Mutating an antibody Fv against a Streptomyces MalT-like TPR protein

The target is the MalT-like TPR region domain-containing protein from Streptomyces antimycoticus.

Target sequence: MRRLTGDYAGASELAEQSLKLFRTLGNRHSEAKALQDLGRVQTELRTFTAATDLLARSRALFAEVGDTQGKRKH

Starting Fv, numbered sequentially along each chain: VH: QVQLVQSGAEVKKPGSSVKVSCKASGYNIFNHSVHWVRQAPGQGLEWIGYIFLAIDLLEYNQKFKDKATITADESTNTAYMELSSLRSEDTAVYYCARLTIFRAYWGQGTLVTVSS VL: DIQMTQSPSTLSASVGDRVTITCSASSSVYDVHWYQQKPGKAPKLLIYTSSYLESGVPARFSGSGSGTEFTLTISSLQPDDFATYYCHQDDNYPLTFGQGTKVEVK

The predicted pose of the binder on its target:
């Protein structure tokens, strides 16, 4: 992967691709992680409203996965 | 100053092919997706597919899988879409675009007219 | 495939009107984006992730919704707002657009 210093927009697009993949596969834990990564990158881009929303969506999804303990691992 | 500049309009005969170029400036296409979208006269927008070089992703709308071939050349910072076996219903404006959840940058569009 | 269906297809309105366009998805989506397009021009992003205004978009535009139902609202229509509007989903392949809503002069 090329150096992404100062290219958080490229990092954001990589995180978007991960999010789409995990949504397609139905992997809810990895989806939550991808939302978290995307929110972190948006914080670096100083898009704070979008970042807060993405992190909240991630927390809700992690809670959902935890609420269905024993049904889904990773 | 992100910009996408497409090749000029084309008039083609049925059965031929056309290759539309999309040159990016202000960024490196290697780390960013390039999408292709068409708009037939008086119609809405249809997504054709996209390429993302850094992760070797190439995805097509099933409708266009046997019609369109999407490529990109990092050394010239240019994406391409080739349409094969052209028919009159392929007449449309074809856009390249960098589409993300947060931003959109569109080329100016390339009119491809297929007529006998 | 997720179909995006807009209502109405054509809307006649006057300057100053409140305009509401709806977008229904055939199955639940996470967000929609809204584009404006004028004749001979590429689409322009107005609203991303359902409710956030793109930079430079006037505050009279707003978006809302979740699941299968989304709306674009123009609180007081201006002459520059006569255009065609598209909703778009980008979290499921193939990416799809609504059929468009043409907002035209009454």
């Amino acid at each position: 992967m090329r150096r992404l210093t100062g290219d958080y927009a490229g990092a954001s697009e990589l995180a978007e691709q991960s999010l789409k993949l995990f949504r397609t596969l139905g992997n809810r834990h990895s989806e939550a992680k991808a939302l978290q990564d995307l929110g972190r990158v948006q914080t670096e881009l100083r898009t704070f409203t979008a970042a807060t929303d993405l992190l909240a969506r991630s927390r809700a999804l992690f809670a959902e996965v935890g609420d269905t303990q024993g049904k889904r691992k990773h | 100053q992100v910009q996408l500049v497409q090749s000029g309009a084309e008039v083609k005969k049925p059965g031929s092919s056309v290759k539309v170029s999309c040159k990016a400036s202000g960024y490196n296409i290697f780390n960013h997706s390039v999408h292709w979208v068409r708009q037939a006269p008086g119609q809405g927008l249809e997504w054709i597919g996209y390429i993302f070089l850094a992760i070797d992703l190439l995805e097509y709308n099933q409708k266009f899988k046997d019609k369109a071939t999407i490529t990109a050349d990092e050394s010239t910072n240019t994406a391409y879409m080739e349409l094969s076996s052209l028919r009159s219903e392929d007449t449309a404006v074809y856009y390249c675009a960098r589409l993300t959840i947060f931003r959109a940058y569109w080329g100016q569009g390339t009119l491809v007219t297929v007529s006998s | 495939d997720i179909q995006m269906t807009q209502s109405p297809s054509t809307l006649s309105a006057s300057v100053g009107d409140r305009v509401t366009i709806t977008c229904s998805a055939s199955s639940s989506v996470y967000d929609v984006h809204w584009y404006q397009q004028k004749p001979g021009k590429a689409p322009k992003l107005l609203i991303y992730t359902s409710s956030y205004l793109e930079s430079g978009v006037p505050a009279r535009f707003s978006g809302s919704g979740s699941g299968t139902e989304f709306t674009l609202t123009i609180s007081s229509l201006q002459p520059d707002d006569f255009a065609t509007y598209y909703c778009h989903q980008d979290d499921n392949y193939p990416l799809t657009f609504g059929q468009g809503t043409k907002v035209e002069v009454k």

Nothing here comes from a measurement: every structure and every effect on binding is a prediction.

The first variant, heavy S33Y with heavy L57F, is a predicted loss for binding against the starting design, our initial baseline. Heavy Ser33 in CDR-H1 hydrogen bonds to target Glu13 through both backbone and side chain, while heavy Leu57 only grazes target Gln17. The variant cannot be placed reliably on the target. Tyrosine may be too large for the serine's spot, though either mutation could be responsible.

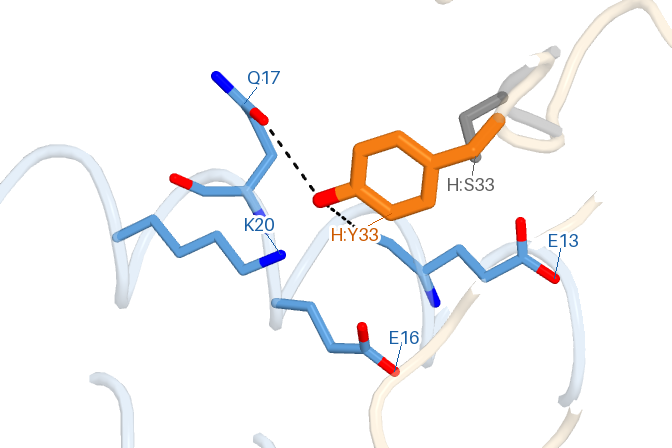
Heavy S33Y near target Glu13, Glu16, Gln17 and Lys20, with the old side chain gray, the new one orange and the target's residues blue. Here and below, any dashes link polar atoms that lie close in one sampled model; the text follows the consensus of the predictions, so the two can differ.

With heavy F102H and light Y30G, binding is expected to fall far below the baseline. Heavy Phe102 in CDR-H3 lies against target Leu38, Gln42, Ala50 and Leu54, a mostly hydrophobic patch. Light Tyr30 rests on target Arg23 and hydrogen bonds to Arg28. No dependable pose emerges, plausibly because histidine is too polar for that patch and glycine has no side chain to offer.

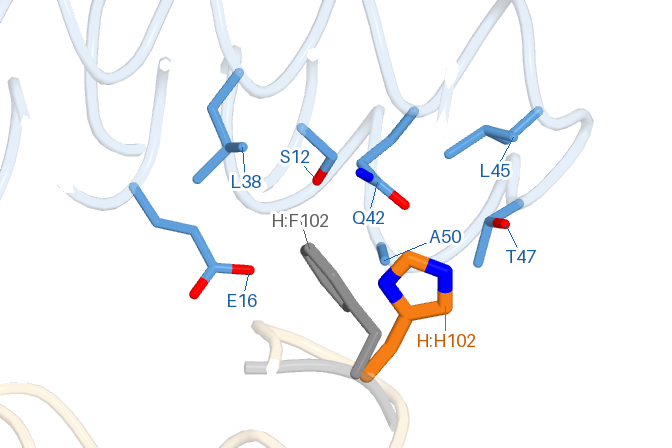
Heavy F102H, laid onto the baseline pose, with target Leu38, Gln42 and Ala50.

The Fv with heavy F52H and heavy L99D should bind much less avidly than the baseline. Heavy Phe52 in CDR-H2 covers target Glu13, Leu14 and Gln17, whereas heavy Leu99 has no consistent contact. The variant's binding mode is uncertain. It may suffer from the more polar ring, or from a new carboxylate in a loop facing target Glu13 and Glu16.

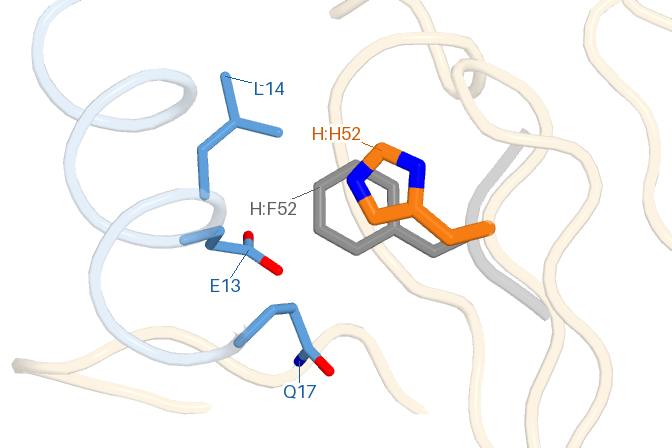
Heavy F52H, laid onto the baseline pose, with target Glu13, Leu14 and Gln17.

Predicted binding deteriorates sharply after heavy T100V and light Y93S. Heavy Thr100 sits against target Glu13, and light Tyr93 brushes target Gln17 and Lys20. Valine has nearly threonine's shape, so the lost hydroxyl is one suspect and the lost tyrosine ring another. With no trustworthy pose, these modest contacts don't explain so large a drop.

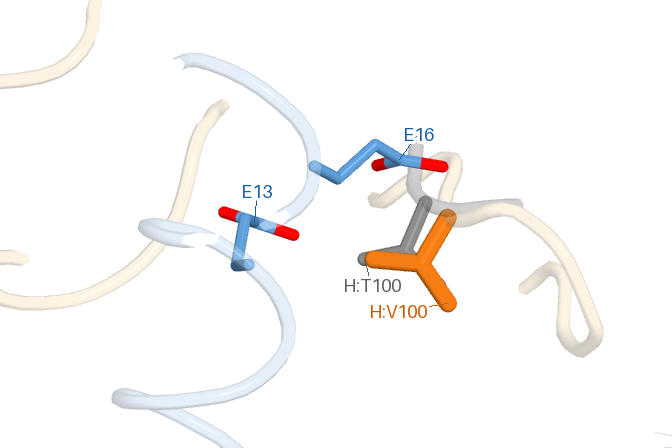
Heavy T100V beside target Glu13 and Glu16.

Heavy H32S with light D91Y is a large predicted loss for binding. Heavy His32 leans on target Ala9 and Glu13 and hydrogen bonds to the glutamate, while light Asp91 just reaches target Lys20 and Arg23. The variant finds no clear placement. Serine is probably too short to replace histidine, and tyrosine removes a negative charge near basic target residues.

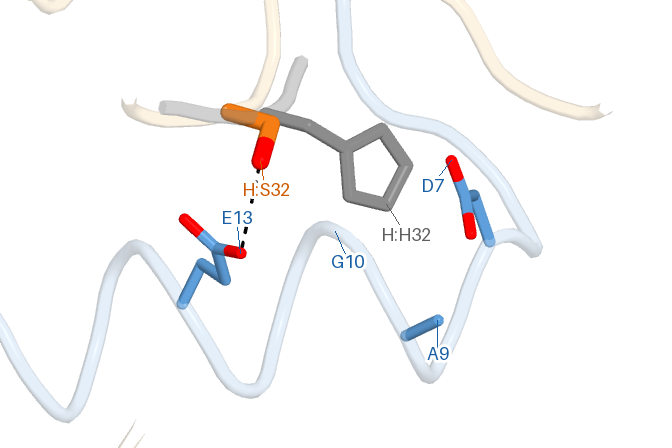
Heavy H32S with target Asp7, Ala9, Gly10 and Glu13.

With heavy I101M, binding is expected to increase relative to the baseline. Heavy Ile101 in CDR-H3 packs against target Glu16 and makes a backbone hydrogen bond to it. Methionine keeps both interactions and also reaches target Leu19, while neighboring heavy Phe102 gains contact with Glu16. The longer, flexible side chain seems to find hydrophobic surface that branched isoleucine misses. This variant becomes the baseline.

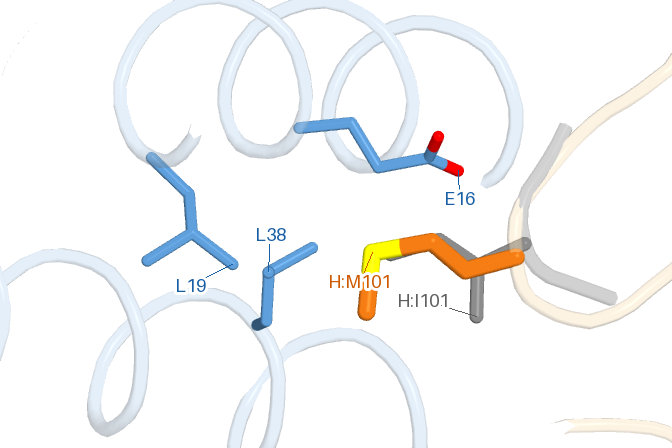
Heavy I101M with target Glu16, Leu19 and Leu38.

The Fv with light D31K should bind far less avidly than the baseline. Light Asp31 in CDR-L1 forms a salt bridge with target Arg57. Lysine gives that up and puts a positive charge near target Arg23. The effect spreads to the heavy chain: Met101 loses target Leu19, Phe102 loses Glu16, and Asn31 loses a hydrogen bond to Asp7. As this is a single mutation, it is good evidence that the position suits an acid much better than a base.

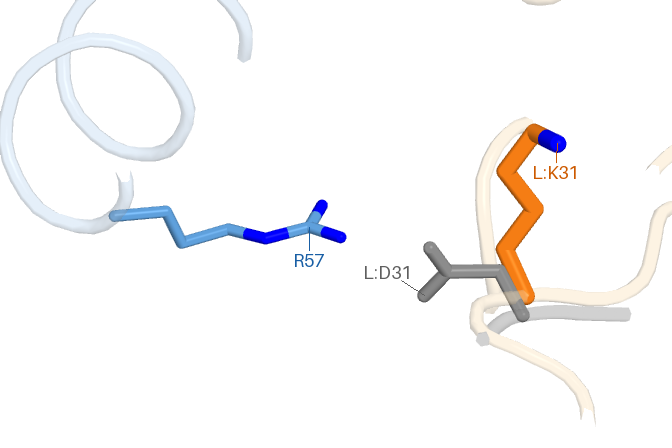
Light D31K with target Arg57.

After heavy H32Y and heavy F102I, predicted binding deteriorates greatly. These replace the histidine bonded to target Glu13 and the phenylalanine on the Leu38 and Leu54 patch, and no convincing pose results. Isoleucine is hydrophobic but lacks a broad, flat ring, and tyrosine may not fit where histidine does. Their effects can't be separated.

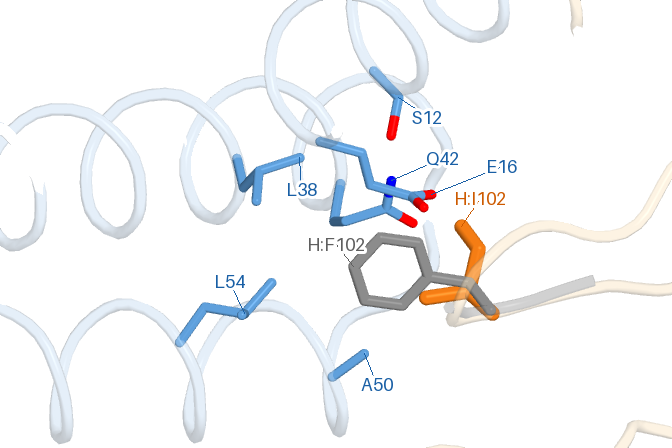
Heavy F102I, laid onto the baseline pose, with target Glu16, Leu38, Gln42, Ala50 and Leu54.

Heavy A54K with light Y52N is a predicted gain for binding. Heavy Ala54 in CDR-H2 has no regular partner, but lysine reaches target Leu14, presumably with the hydrocarbon part of its side chain. Light Tyr52 in CDR-L2 packs against target Thr49 and Asp53 and hydrogen bonds to Asp53. Asparagine keeps only the hydrogen bond, so the ring appears dispensable. The heavy Asn31 bond to target Asp7 also drops out. Neither mutation can take sole credit, and both join the baseline.

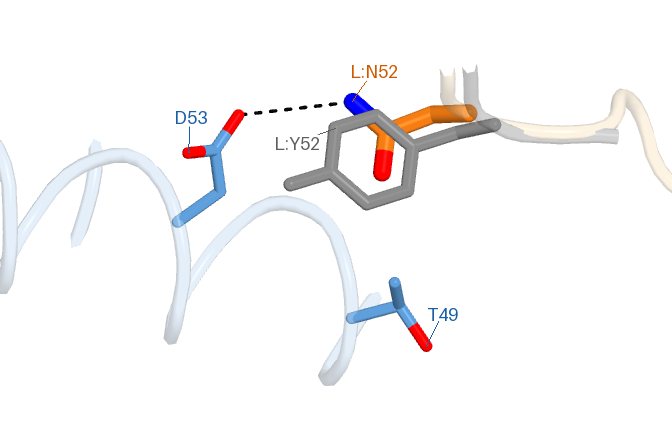
Light Y52N with target Thr49 and Asp53.

With heavy Y50L and heavy I55F, binding is expected to decrease relative to the baseline. Heavy Tyr50 touches target Gln17 lightly, and leucine loses that touch. At heavy position 55, phenylalanine trades isoleucine's packing on Gln17 for target Leu14. Light Asn52 also loses its bond to target Asp53. The new hydrophobic contact apparently doesn't make up for the losses.

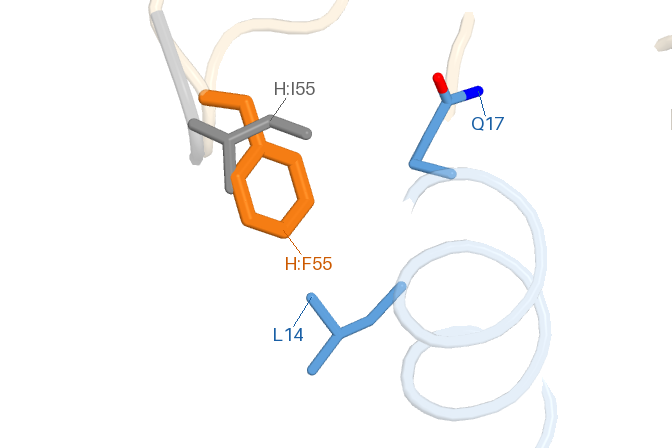
Heavy I55F with target Leu14 and Gln17.

The Fv with heavy F52M and light D31H should bind less avidly than the baseline. Methionine keeps heavy Phe52's contact with target Glu13 but exchanges Gln17 for Leu14, and heavy Tyr50 now packs on Gln17. Light His31 has no lasting contact, so the salt bridge to target Arg57 is gone. Light Tyr48 also leaves target Ala50, and light Asn52 loses its bond to Asp53. The missing salt bridge is a likely contributor, given D31K.

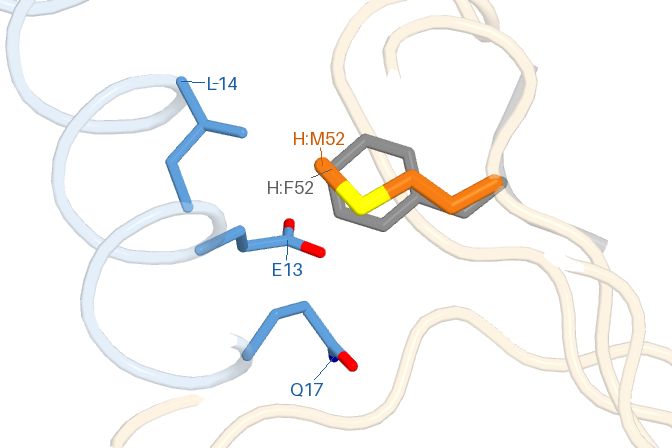
Heavy F52M with target Glu13, Leu14 and Gln17.

Predicted binding is much poorer after heavy M101Y and heavy F102Q. Together, the original residues cover target Glu16, Leu19 and the patch around Leu38 and Leu54, and the variant has no reliable pose. A rigid tyrosine may not follow methionine's path, and polar glutamine looks poorly matched to the leucines.

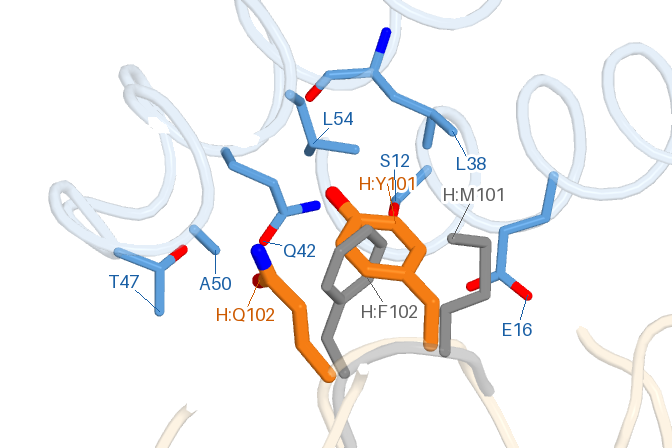
Heavy M101Y and F102Q, laid onto the baseline pose, with target Glu16, Leu38, Gln42, Ala50 and Leu54.

Heavy T100K with light Y30Q is a major predicted loss for binding. Lysine might seem a natural partner for target Glu13, where heavy Thr100 sits, but no credible pose supports that pairing. Since the valine variant also fared badly, this spot may need something both small and polar. Both variants also remove a light-chain tyrosine, however, here the one resting on target Arg23.

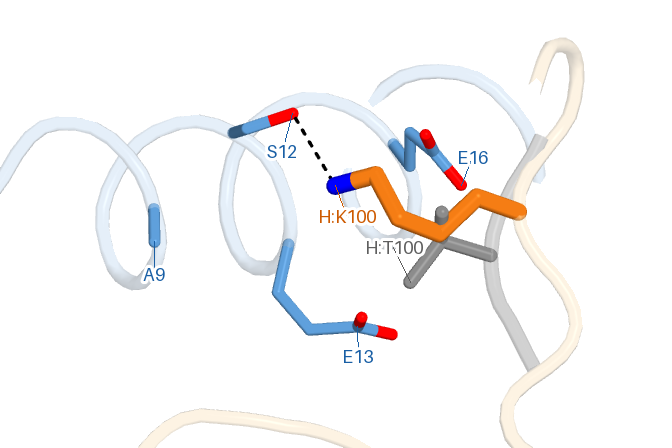
Heavy T100K with target Ala9, Ser12, Glu13 and Glu16.

With heavy L99V and light Y30E, binding is expected to drop well below the baseline. Heavy Leu99 only skims target Glu13, though it could help shape CDR-H3. Glutamate could in principle pair with target Arg23 in place of light Tyr30, yet the complex is left unresolved. Glycine, glutamine and glutamate all lack the ring, which suggests that it matters, although none is tested alone.

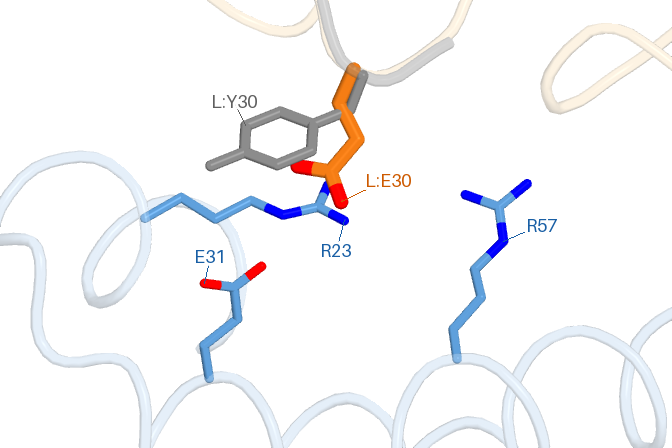
Light Y30E, laid onto the baseline pose, with target Arg23, Glu31 and Arg57.

The Fv with heavy L57K and light E54Q should bind more avidly than the baseline. Heavy Leu57 in CDR-H2 hardly touches target Gln17, and lysine has no persistent contact. Neither residue at light position 54 in CDR-L2 engages the target, so contacts don't explain the gain. Both mutations make the Fv more positive, which might suit the target's nearby acidic residues. Both are carried forward.

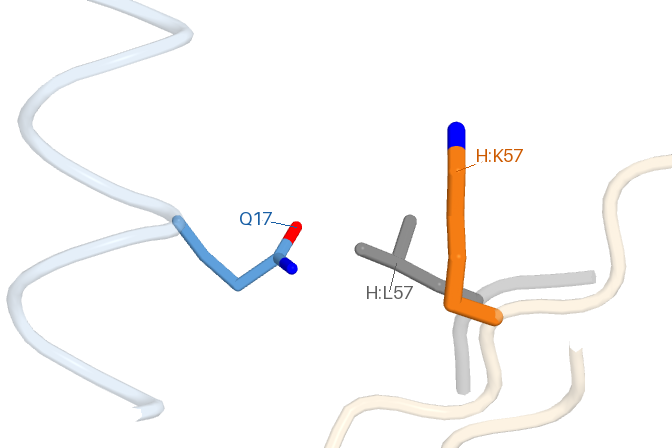
Heavy L57K with target Gln17.

Predicted binding remains comparable after heavy N28D and heavy N31H, both in CDR-H1. Aspartate just reaches target Arg3, where heavy Asn28 has no steady partner. Heavy Asn31 hydrogen bonds to target Asp7 in the current baseline, and histidine swaps that for glancing contact with Gly10 and Glu13. This edge of the interface seems tolerant, and the baseline stays.

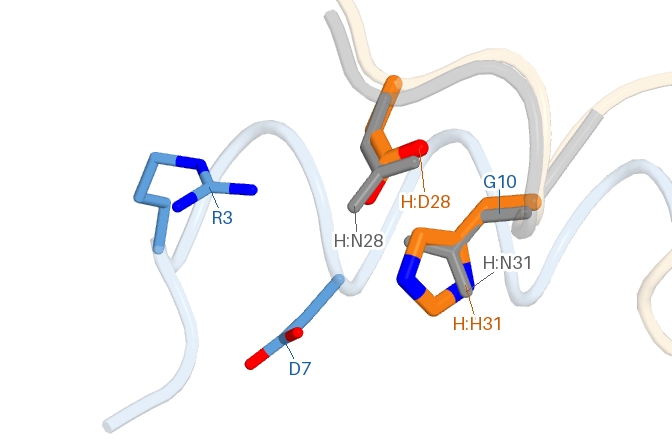
Heavy N31H and N28D with target Arg3, Asp7 and Gly10.

Heavy N28D with light N92S is predicted to be roughly binding-neutral. Neither position holds a contact with the target before or after, which fits the lack of effect. The mutations are not kept.

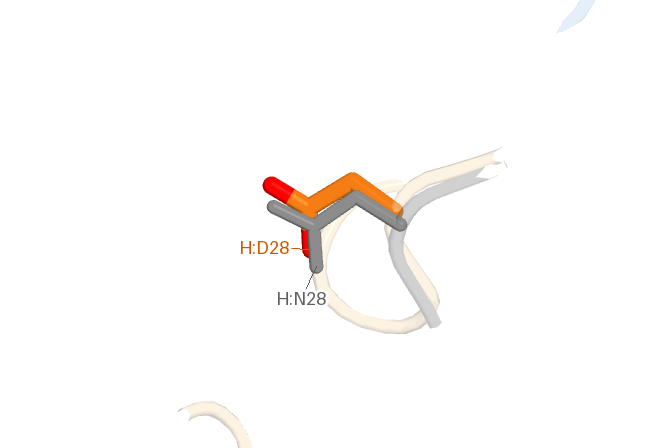
Heavy N28D, with no target residue close enough to be drawn.

The best design overall carries heavy A54K, L57K and I101M with light Y52N and E54Q. It is predicted to bind far better than the start, with moderate confidence in the modelled interface.

Final Fv: VH: QVQLVQSGAEVKKPGSSVKVSCKASGYNIFNHSVHWVRQAPGQGLEWIGYIFLKIDKLEYNQKFKDKATITADESTNTAYMELSSLRSEDTAVYYCARLTMFRAYWGQGTLVTVSS VL: DIQMTQSPSTLSASVGDRVTITCSASSSVYDVHWYQQKPGKAPKLLIYTSSNLQSGVPARFSGSGSGTEFTLTISSLQPDDFATYYCHQDDNYPLTFGQGTKVEVK

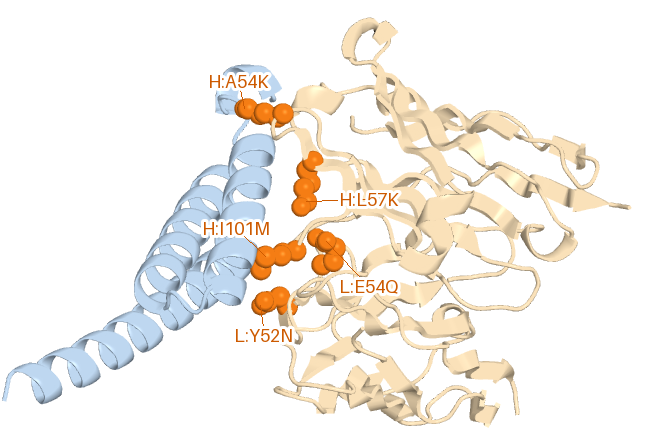
The whole final complex, target pale blue and binder pale orange, with side chains that differ from the start as orange spheres.

So what does this target want? The predictions favor polar partners around target Glu13, supplied by heavy His32, Ser33 and Thr100, with heavy Phe52, Ile55 and Tyr50 gathered around target Gln17. In CDR-H3 they favor a flexible hydrophobic side chain at heavy 101, reaching target Leu19 while its backbone bonds to Glu16, and phenylalanine at heavy 102 on target Leu38, Gln42, Ala50 and Leu54. On the light chain they favor an acid at 31 for target Arg57, an aromatic ring at 30 against Arg23, and a hydrogen bonding group at 52 for Asp53. Lysines at heavy 54 and 57 and glutamine at light 54 also belong to favored variants.

The predictions argue against a positive charge at light 31, and against replacing heavy Phe102, light Tyr30 or the residues around target Glu13. Only heavy I101M and light D31K are tested singly, so those lessons are the firmest, and the rest are inferred from pairs.